Interviewer: The target is bacterial inosine-5'-monophosphate dehydrogenase.

Target sequence: MNVGHILKAKGADVFTLRPEVSLAEVVQVLAERRIGAIVLVDEAGRVAGIVSERDVVRVLAKFGAGVLEKPIGEAMTVKVKTCSSETAIEEVLAIMTKGRFRHLPVIDGGRLSGIVSIGDVVKTKIEEAEREAEQMREYIAAG

Starting minibinder: GEPEVLELIRKLLFASEEEQFRLMDEYLEEGPITLEAVKEPFRQVARERPELGKGLIELLKFEAAHMPEPDKVKVREFVEELKEIIASQ

Predicted complex (target, then binder):
Amino acid sequence: MNVGHILKAKGADVFTLRPEVSLAEVVQVLAERRIGAIVLVDEAGRVAGIVSERDVVRVLAKFGAGVLEKPIGEAMTVKVKTCSSETAIEEVLAIMTKGRFRHLPVIDGGRLSGIVSIGDVVKTKIEEAEREAEQMREYIAAG
Amino acid sequence: GEPEVLELIRKLLFASEEEQFRLMDEYLEEGPITLEAVKEPFRQVARERPELGKGLIELLKFEAAHMPEPDKVKVREFVEELKEIIASQ
């Protein structure tokens, strides 16, 4: 299975902000939309990175409340790693674990198509394994 | 490396949903984040920027949703403290 199967099942909705916004703005959007991550997109429409609620919490713990007034790029290193709808879920899991990402933006044809989380990938992998086991049981029962 | 990824996948296949989130959090952490480390920064925001403090409360609730119950209790208690600080502004 690939990322496209995940997006079809969960939807492709994603919230974006410009990379120049402050951490305070990130907090407001995360809270208002009740989402765990925001994709940063520059003026040209290119993905500049991703910021999560854990990133905000970590930065606050490390630098204190004053950091909220800073632009994201001054407050933290913004990770820039993406995948495509055709990327296999095993490859996505490897990217996430090696790079320590909980989320990846999905890019197709140079455009942001959605976002996938590590939880999405794990659920899909588990469902795939369950489906394969059920097919094997049916095959054996039929023979 | 890849052996570590395969071992993580194996653990996730046999874990409950709550444990899956905990395992992923532990594996993906870049360093310790504890409730104790965030308390004073969050109190300061609650005092100085109450509307932003309300936002931080929602982020705490989001993080707590998949925690074990003892940890959820600690987060809920701190959330109530932050609400009291905000209400006193």

Designer: All structures and binding outcomes here are computed, not measured.

Interviewer: In the first trial, does Gln20Leu/Met24Arg in the binder tighten or loosen the modelled complex?

Designer: It loosens it greatly, leaving no reliable pose. In the binder's second helix, Met24 rests on target Ile118, while Gln20 grazes target Val122 and Ile126. A charge against this greasy patch is plausibly costly, but either mutation could be responsible.

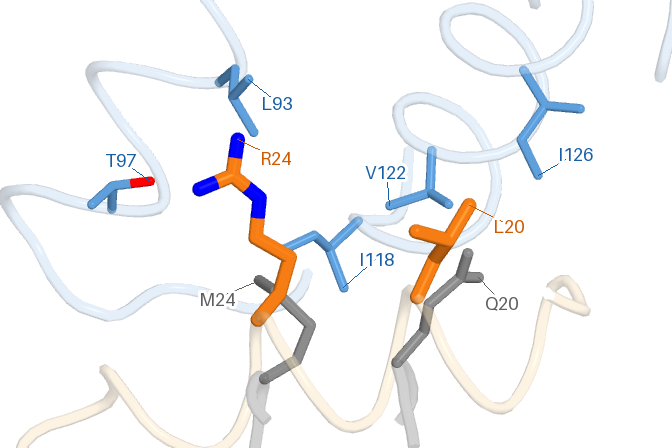
Met24Arg and Gln20Leu near target Ile118, Val122 and Ile126, with old side chains gray, new ones orange and target residues blue. Dashes in these pictures mark polar contacts in a single prediction; the text goes by what most predictions agree on, which may be fewer bonds.

Interviewer: Is predicted binding preserved, improved or reduced by Ile9Ala/Leu52Phe?

Designer: Reduced. In the first helix, alanine loses Ile9's contact with target Leu93. In the fourth, phenylalanine keeps target Ala24 and Leu68 but trades Val27 for Gln28. Either change could cost hydrophobic packing.

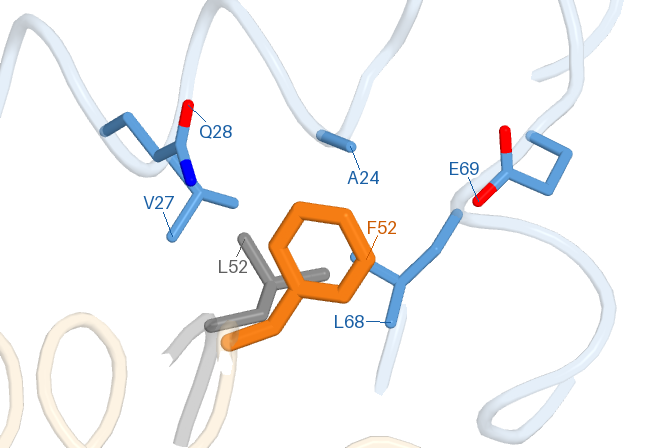
Leu52Phe beside target Ala24, Val27, Gln28 and Leu68.

Interviewer: Is Asp25Glu/Leu52Lys a predicted downgrade from the current lead?

Designer: Yes, a large one, with no dependable pose. Glutamate retains the charge that pairs binder Asp25 with target Arg102, whereas lysine brings a charge to Leu52's nonpolar site. I suspect the lysine, though this pair cannot establish that.

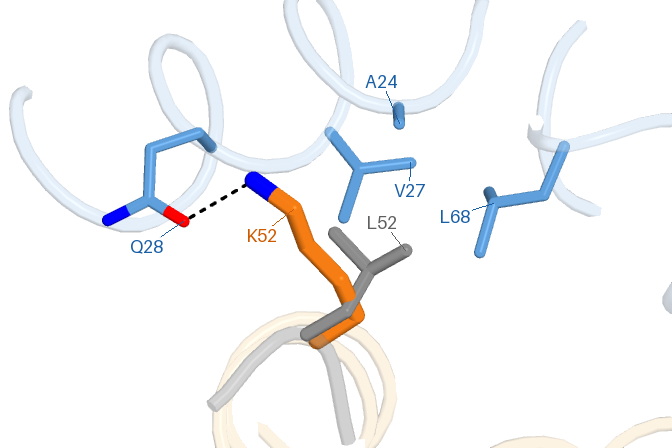
Leu52Lys near target Ala24, Val27 and Leu68.

Interviewer: Is the binder improved by Val5Thr/Leu52Glu?

Designer: It appears not; predicted binding worsens. Threonine replaces Val5's packing against target Thr97 with a hydrogen bond and touches target Leu93. Glutamate at 52 loses target Val27, as phenylalanine does. Leucine seems to fit best, although every replacement comes with another mutation.

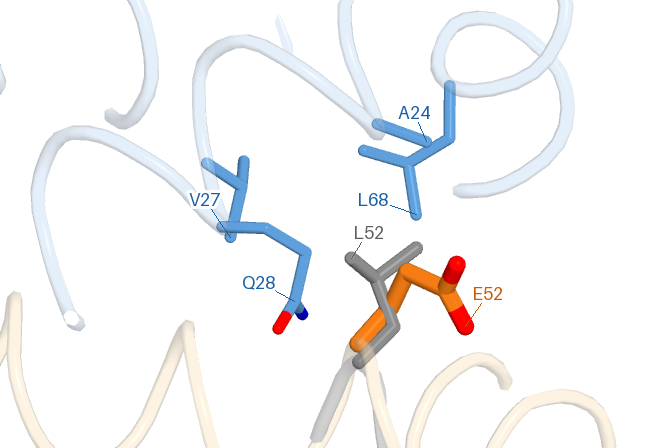
Leu52Glu among target Ala24, Val27 and Leu68.

Interviewer: Should I worry that Ala37Asp/Phe42Lys might wreck binding?

Designer: Yes, it is predicted to worsen sharply, and the model finds no convincing pose. In the third helix, Ala37 only brushes target Ala61, while Phe42 lies against target Leu60. Replacing that ring with a charge looks the likelier problem.

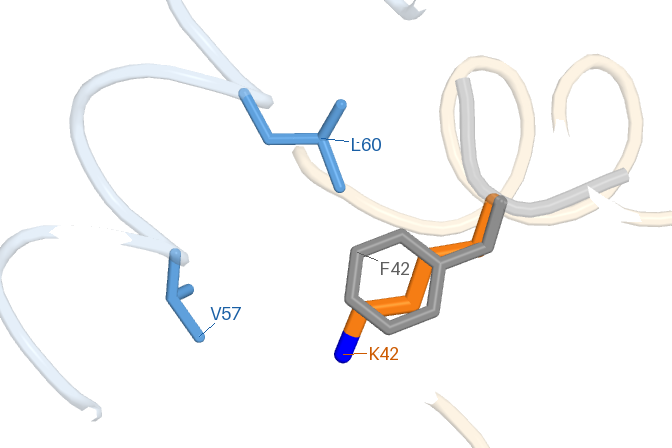
Phe42Lys beside target Val57 and Leu60.

Interviewer: Does Leu8Asn/Asp25Asn leave binding unchanged?

Designer: No, predicted binding goes down. Asparagine at 8 loses leucine's faint contact with target Thr97. At 25, the salt bridge to target Arg102 becomes a hydrogen bond, and binder Gly31 loses its backbone bond to target Arg58. Removing an acid beside arginines may contribute.

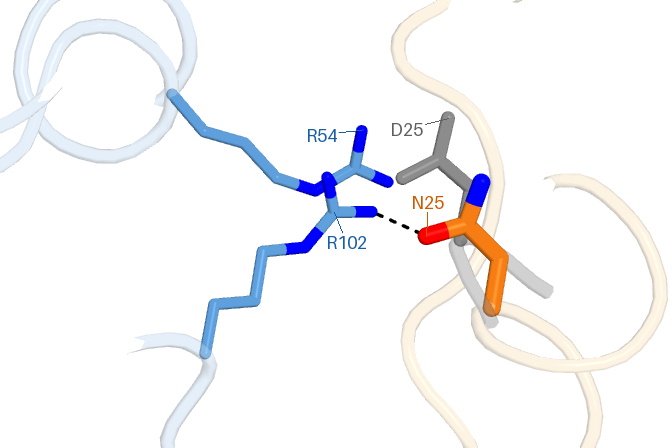
Asp25Asn near target Arg54 and Arg102.

Interviewer: Does Gln20Asp tighten or loosen the modelled complex?

Designer: It loosens it greatly. Glutamine only skims target Val122 and Ile126, yet with aspartate there, making no lasting contact, the pose shifts. The binder loses Leu28's packing on target Arg102 and its links to target Lys79 and Arg58. Aspartate may suit neither the helix nor the nonpolar surface nearby.

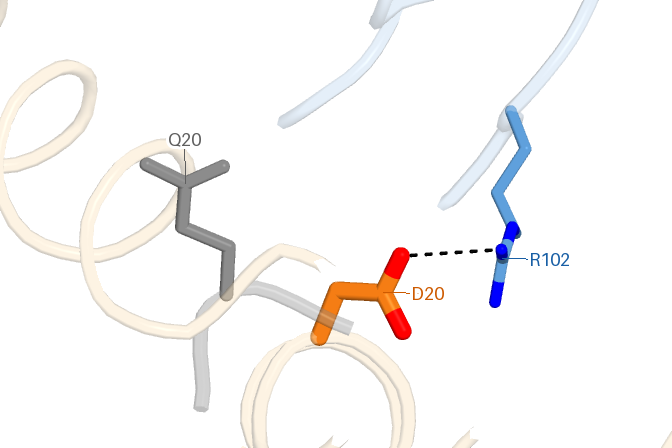
Gln20Asp with target Arg102, the old binder overlaid on the new pose.

Interviewer: Is predicted binding preserved, improved or reduced by Leu13Met/Arg49Met?

Designer: Reduced. Methionine at 13 touches target Ala129 instead of Ile126. In a binder loop, methionine at 49 gives up arginine's salt bridge to target Glu69 and finds no stable partner. Binder Glu30 also loses target Lys79. The missing charge pairs may explain the decline.

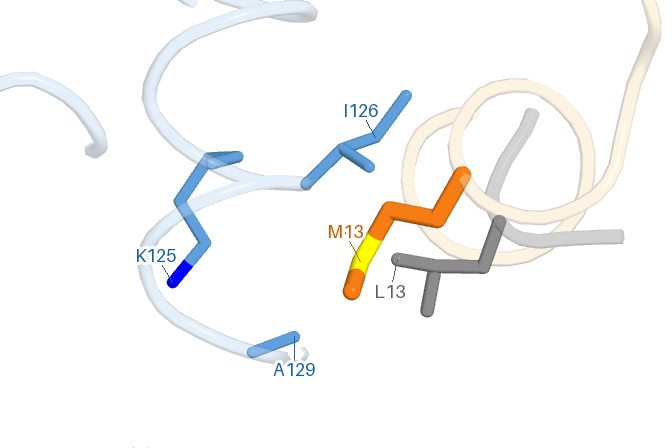
Leu13Met near target Lys125, Ile126 and Ala129.

Interviewer: Is Asp25Glu/Glu29Ala a predicted downgrade?

Designer: Yes. The longer acid at 25 reaches both target Arg54 and Arg102, but alanine in the following loop loses Glu29's salt bridges to target Arg54 and Arg58 and its backbone bond to target Arg100. Those losses may outweigh the gain. Since Asp25Glu permits a pose here, Leu52Lys looks more responsible for the earlier collapse.

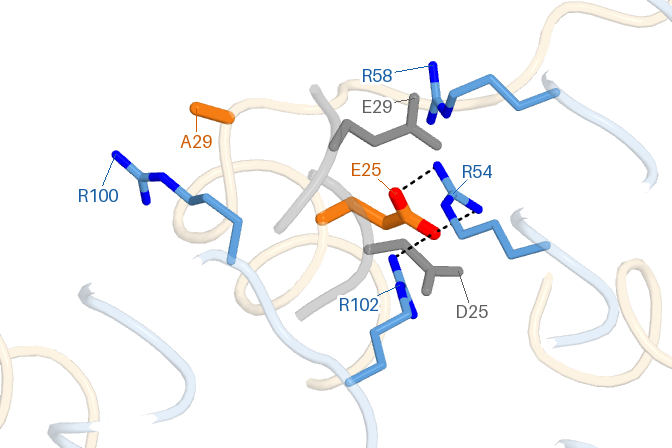
Asp25Glu and Glu29Ala among target Arg54, Arg58, Arg100 and Arg102.

Interviewer: Is the binder improved by Glu29Lys/Gly31Pro?

Designer: It appears so in the model, and this becomes the current lead. Lysine forfeits Glu29's salt bridges but keeps the backbone bond to target Arg100 and lies against that residue. Proline keeps Gly31's backbone bond to target Arg58, adds packing there and may stiffen the loop. Meanwhile, binder Glu30 switches from target Lys79 to Arg54, perhaps compensating for the lost acid. Neither mutation can take sole credit.

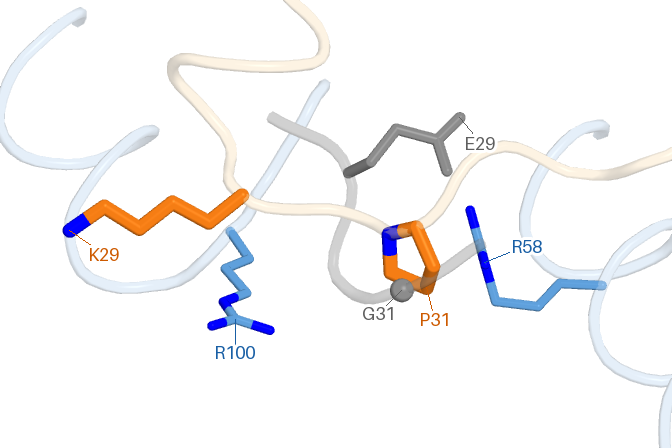
Glu29Lys and Gly31Pro beside target Arg58 and Arg100, the old binder overlaid on the new pose.

Interviewer: Should I worry that Glu58Tyr might wreck binding?

Designer: No, it is predicted to enhance it, and joins the current lead. In the fourth helix, glutamate contacts only target Ala31. Tyrosine spreads across target Leu30, Ala31 and Arg34 and hydrogen bonds to the backbone of target Ile35. A broad ring with a polar tip seems well matched to this site, despite some packing lost elsewhere.

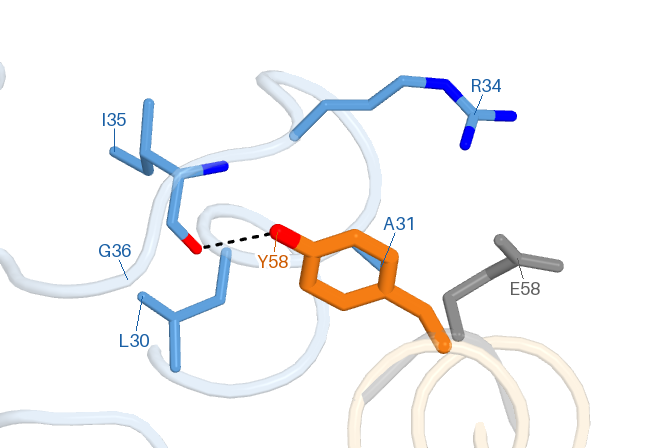
Glu58Tyr against target Leu30, Ala31, Arg34 and Ile35.

Interviewer: Does Glu30Lys/Phe42Tyr leave binding unchanged?

Designer: No, predicted binding falls steeply. Tyrosine keeps Phe42's contact with target Leu60. Lysine bonds to the backbone of target Arg100, but gives up Glu30's salt bridges to target Arg54, Arg58 and Arg102, and puts a positive charge near the last. Binder Pro31 also loses target Arg58. The charge reversal is the likelier cause.

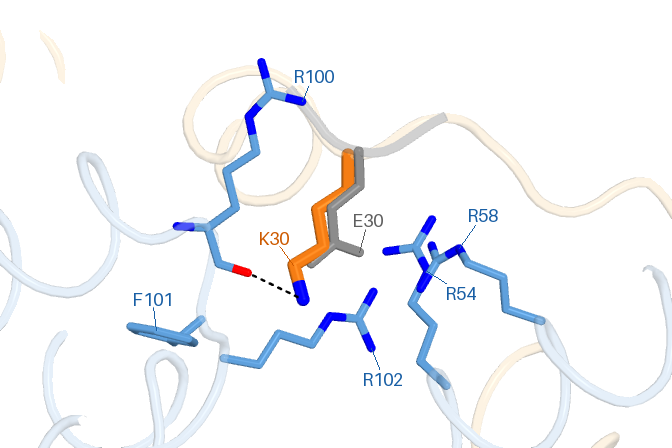
Glu30Lys among target Arg54, Arg58, Arg100 and Arg102.

Interviewer: Does Lys29Leu/Leu56Met tighten or loosen the modelled complex?

Designer: Neither appreciably, so the current lead stays. Leucine at 29 still leans on target Arg100, without the backbone bond. Methionine at 56 keeps target Leu60 and loses Val27, which binder Leu59 picks up. The nonpolar contacts seem to rearrange at little cost.

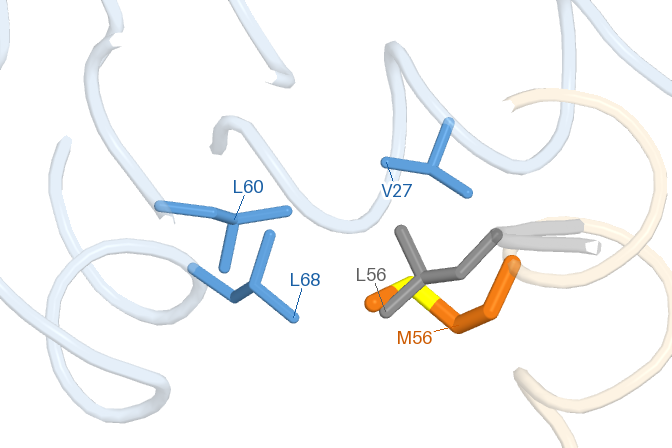
Leu56Met near target Val27, Leu60 and Leu68.

Interviewer: Is predicted binding preserved, improved or reduced by Leu13Glu/Gln44Leu?

Designer: Preserved, and the pair is not kept. Binder position 13 still touches target Ala129, and 44 still touches target Ala65. Both appear to be edge positions that accept polar or nonpolar side chains.

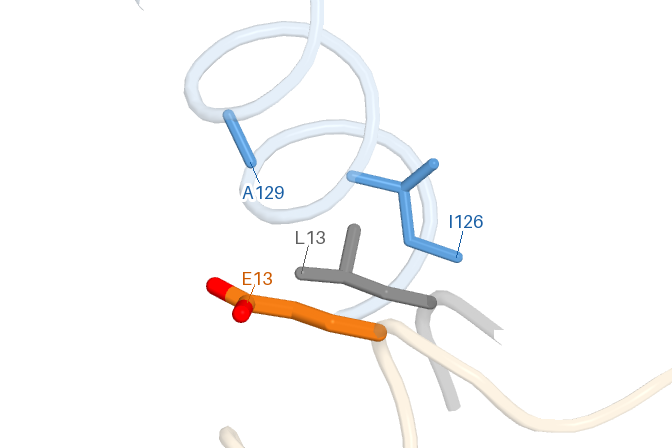
Leu13Glu near target Ile126 and Ala129.

Interviewer: Is Lys29Glu/Glu63Gln a predicted downgrade?

Designer: No, essentially a lateral move, and it is not carried forward. Glutamate at 29 forms a salt bridge with target Arg100, though binder Pro31 loses target Arg58. Glutamine at 63 removes both a repulsion from target Glu53 and a salt bridge to target Arg54. Gains and losses may cancel.

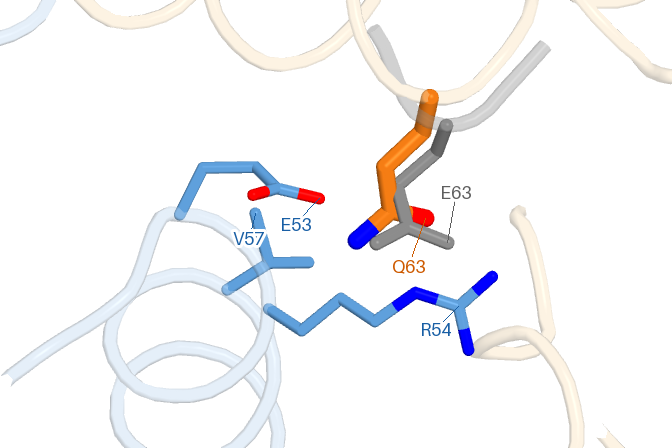
Glu63Gln beside target Glu53 and Arg54.

Interviewer: Is the binder improved by Leu8Phe/Ala37Asp?

Designer: It appears so in the model, and both mutations enter the current lead. Leu8 has no consistent partner, whereas phenylalanine reaches target Leu93, Ile118 and Val122. Aspartate at 37, like alanine, hardly meets target Ala61. The ring filling a hydrophobic patch is the likelier benefit, though it is not tried alone. Tolerance of Asp37 here also points to Phe42Lys in that earlier pair.

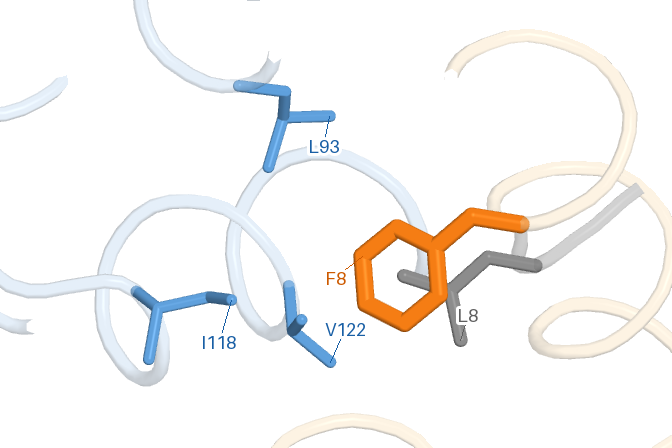
Leu8Phe against target Leu93, Ile118 and Val122.

Interviewer: Should I worry that Ile33Met/Phe62Leu might wreck binding?

Designer: No, predicted binding stays about the same, and the current lead stands. Methionine in the loop keeps target Val57 but loses Arg58, which binder Glu30 engages. Leucine at 62 keeps target Glu53 but loses Gly36. Those lost contacts seem dispensable or compensated.

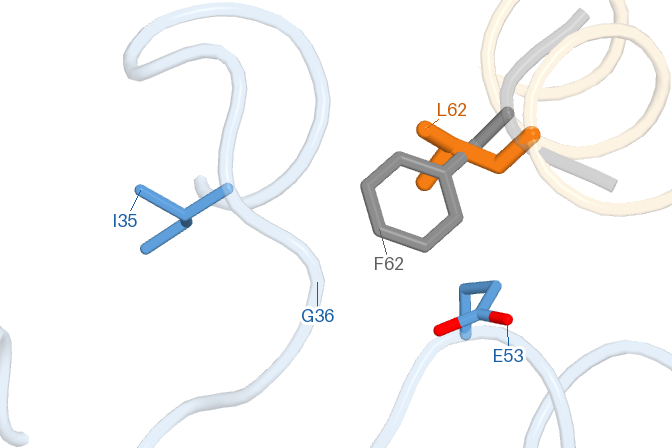
Phe62Leu near target Ile35, Gly36 and Glu53.

Interviewer: Which design comes out best overall?

Designer: The one carrying Leu8Phe/Glu29Lys/Gly31Pro/Ala37Asp/Glu58Tyr. It is predicted to bind far better than the start, with a confidently modelled interface.

Final sequence: GEPEVLEFIRKLLFASEEEQFRLMDEYLKEPPITLEDVKEPFRQVARERPELGKGLIYLLKFEAAHMPEPDKVKVREFVEELKEIIASQ

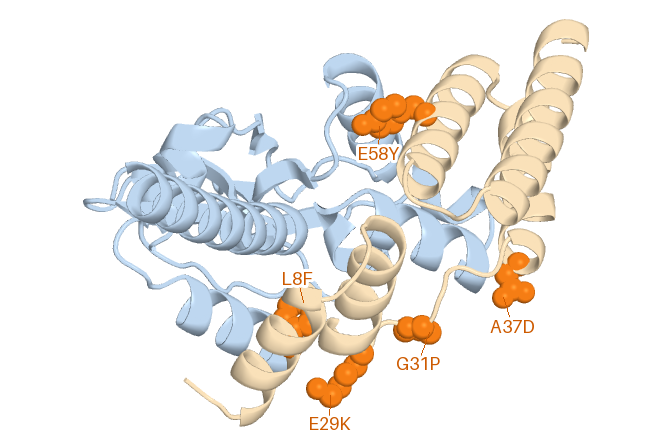
The final complex, with the target pale blue, the binder pale orange and side chains that differ from the start as orange spheres.

Interviewer: What does this target want from a binder?

Designer: The predictions favor nonpolar cover over two patches, with acids facing the arginines between them. Binder Phe8, Ile9, Met24 and Tyr27 cover the patch around target Leu93 and Ile118. Binder Phe42, Leu52, Leu56 and Leu59 cover the one around target Val27, Val57 and Leu60, with Tyr58 adding a ring and backbone hydrogen bonds at its edge.

Acids at binder positions 25 and 30 pair with target Arg54 and Arg102, Pro31 sits against target Arg58, and binder Arg49 pairs with target Glu69. Binder positions 13, 29, 37 and 44 look more forgiving.

The predictions argue against aspartate at binder position 20 and, less directly because those mutations come in pairs, against charges at 24, 42 or 52, lysine at 30, and shrinking Ile9.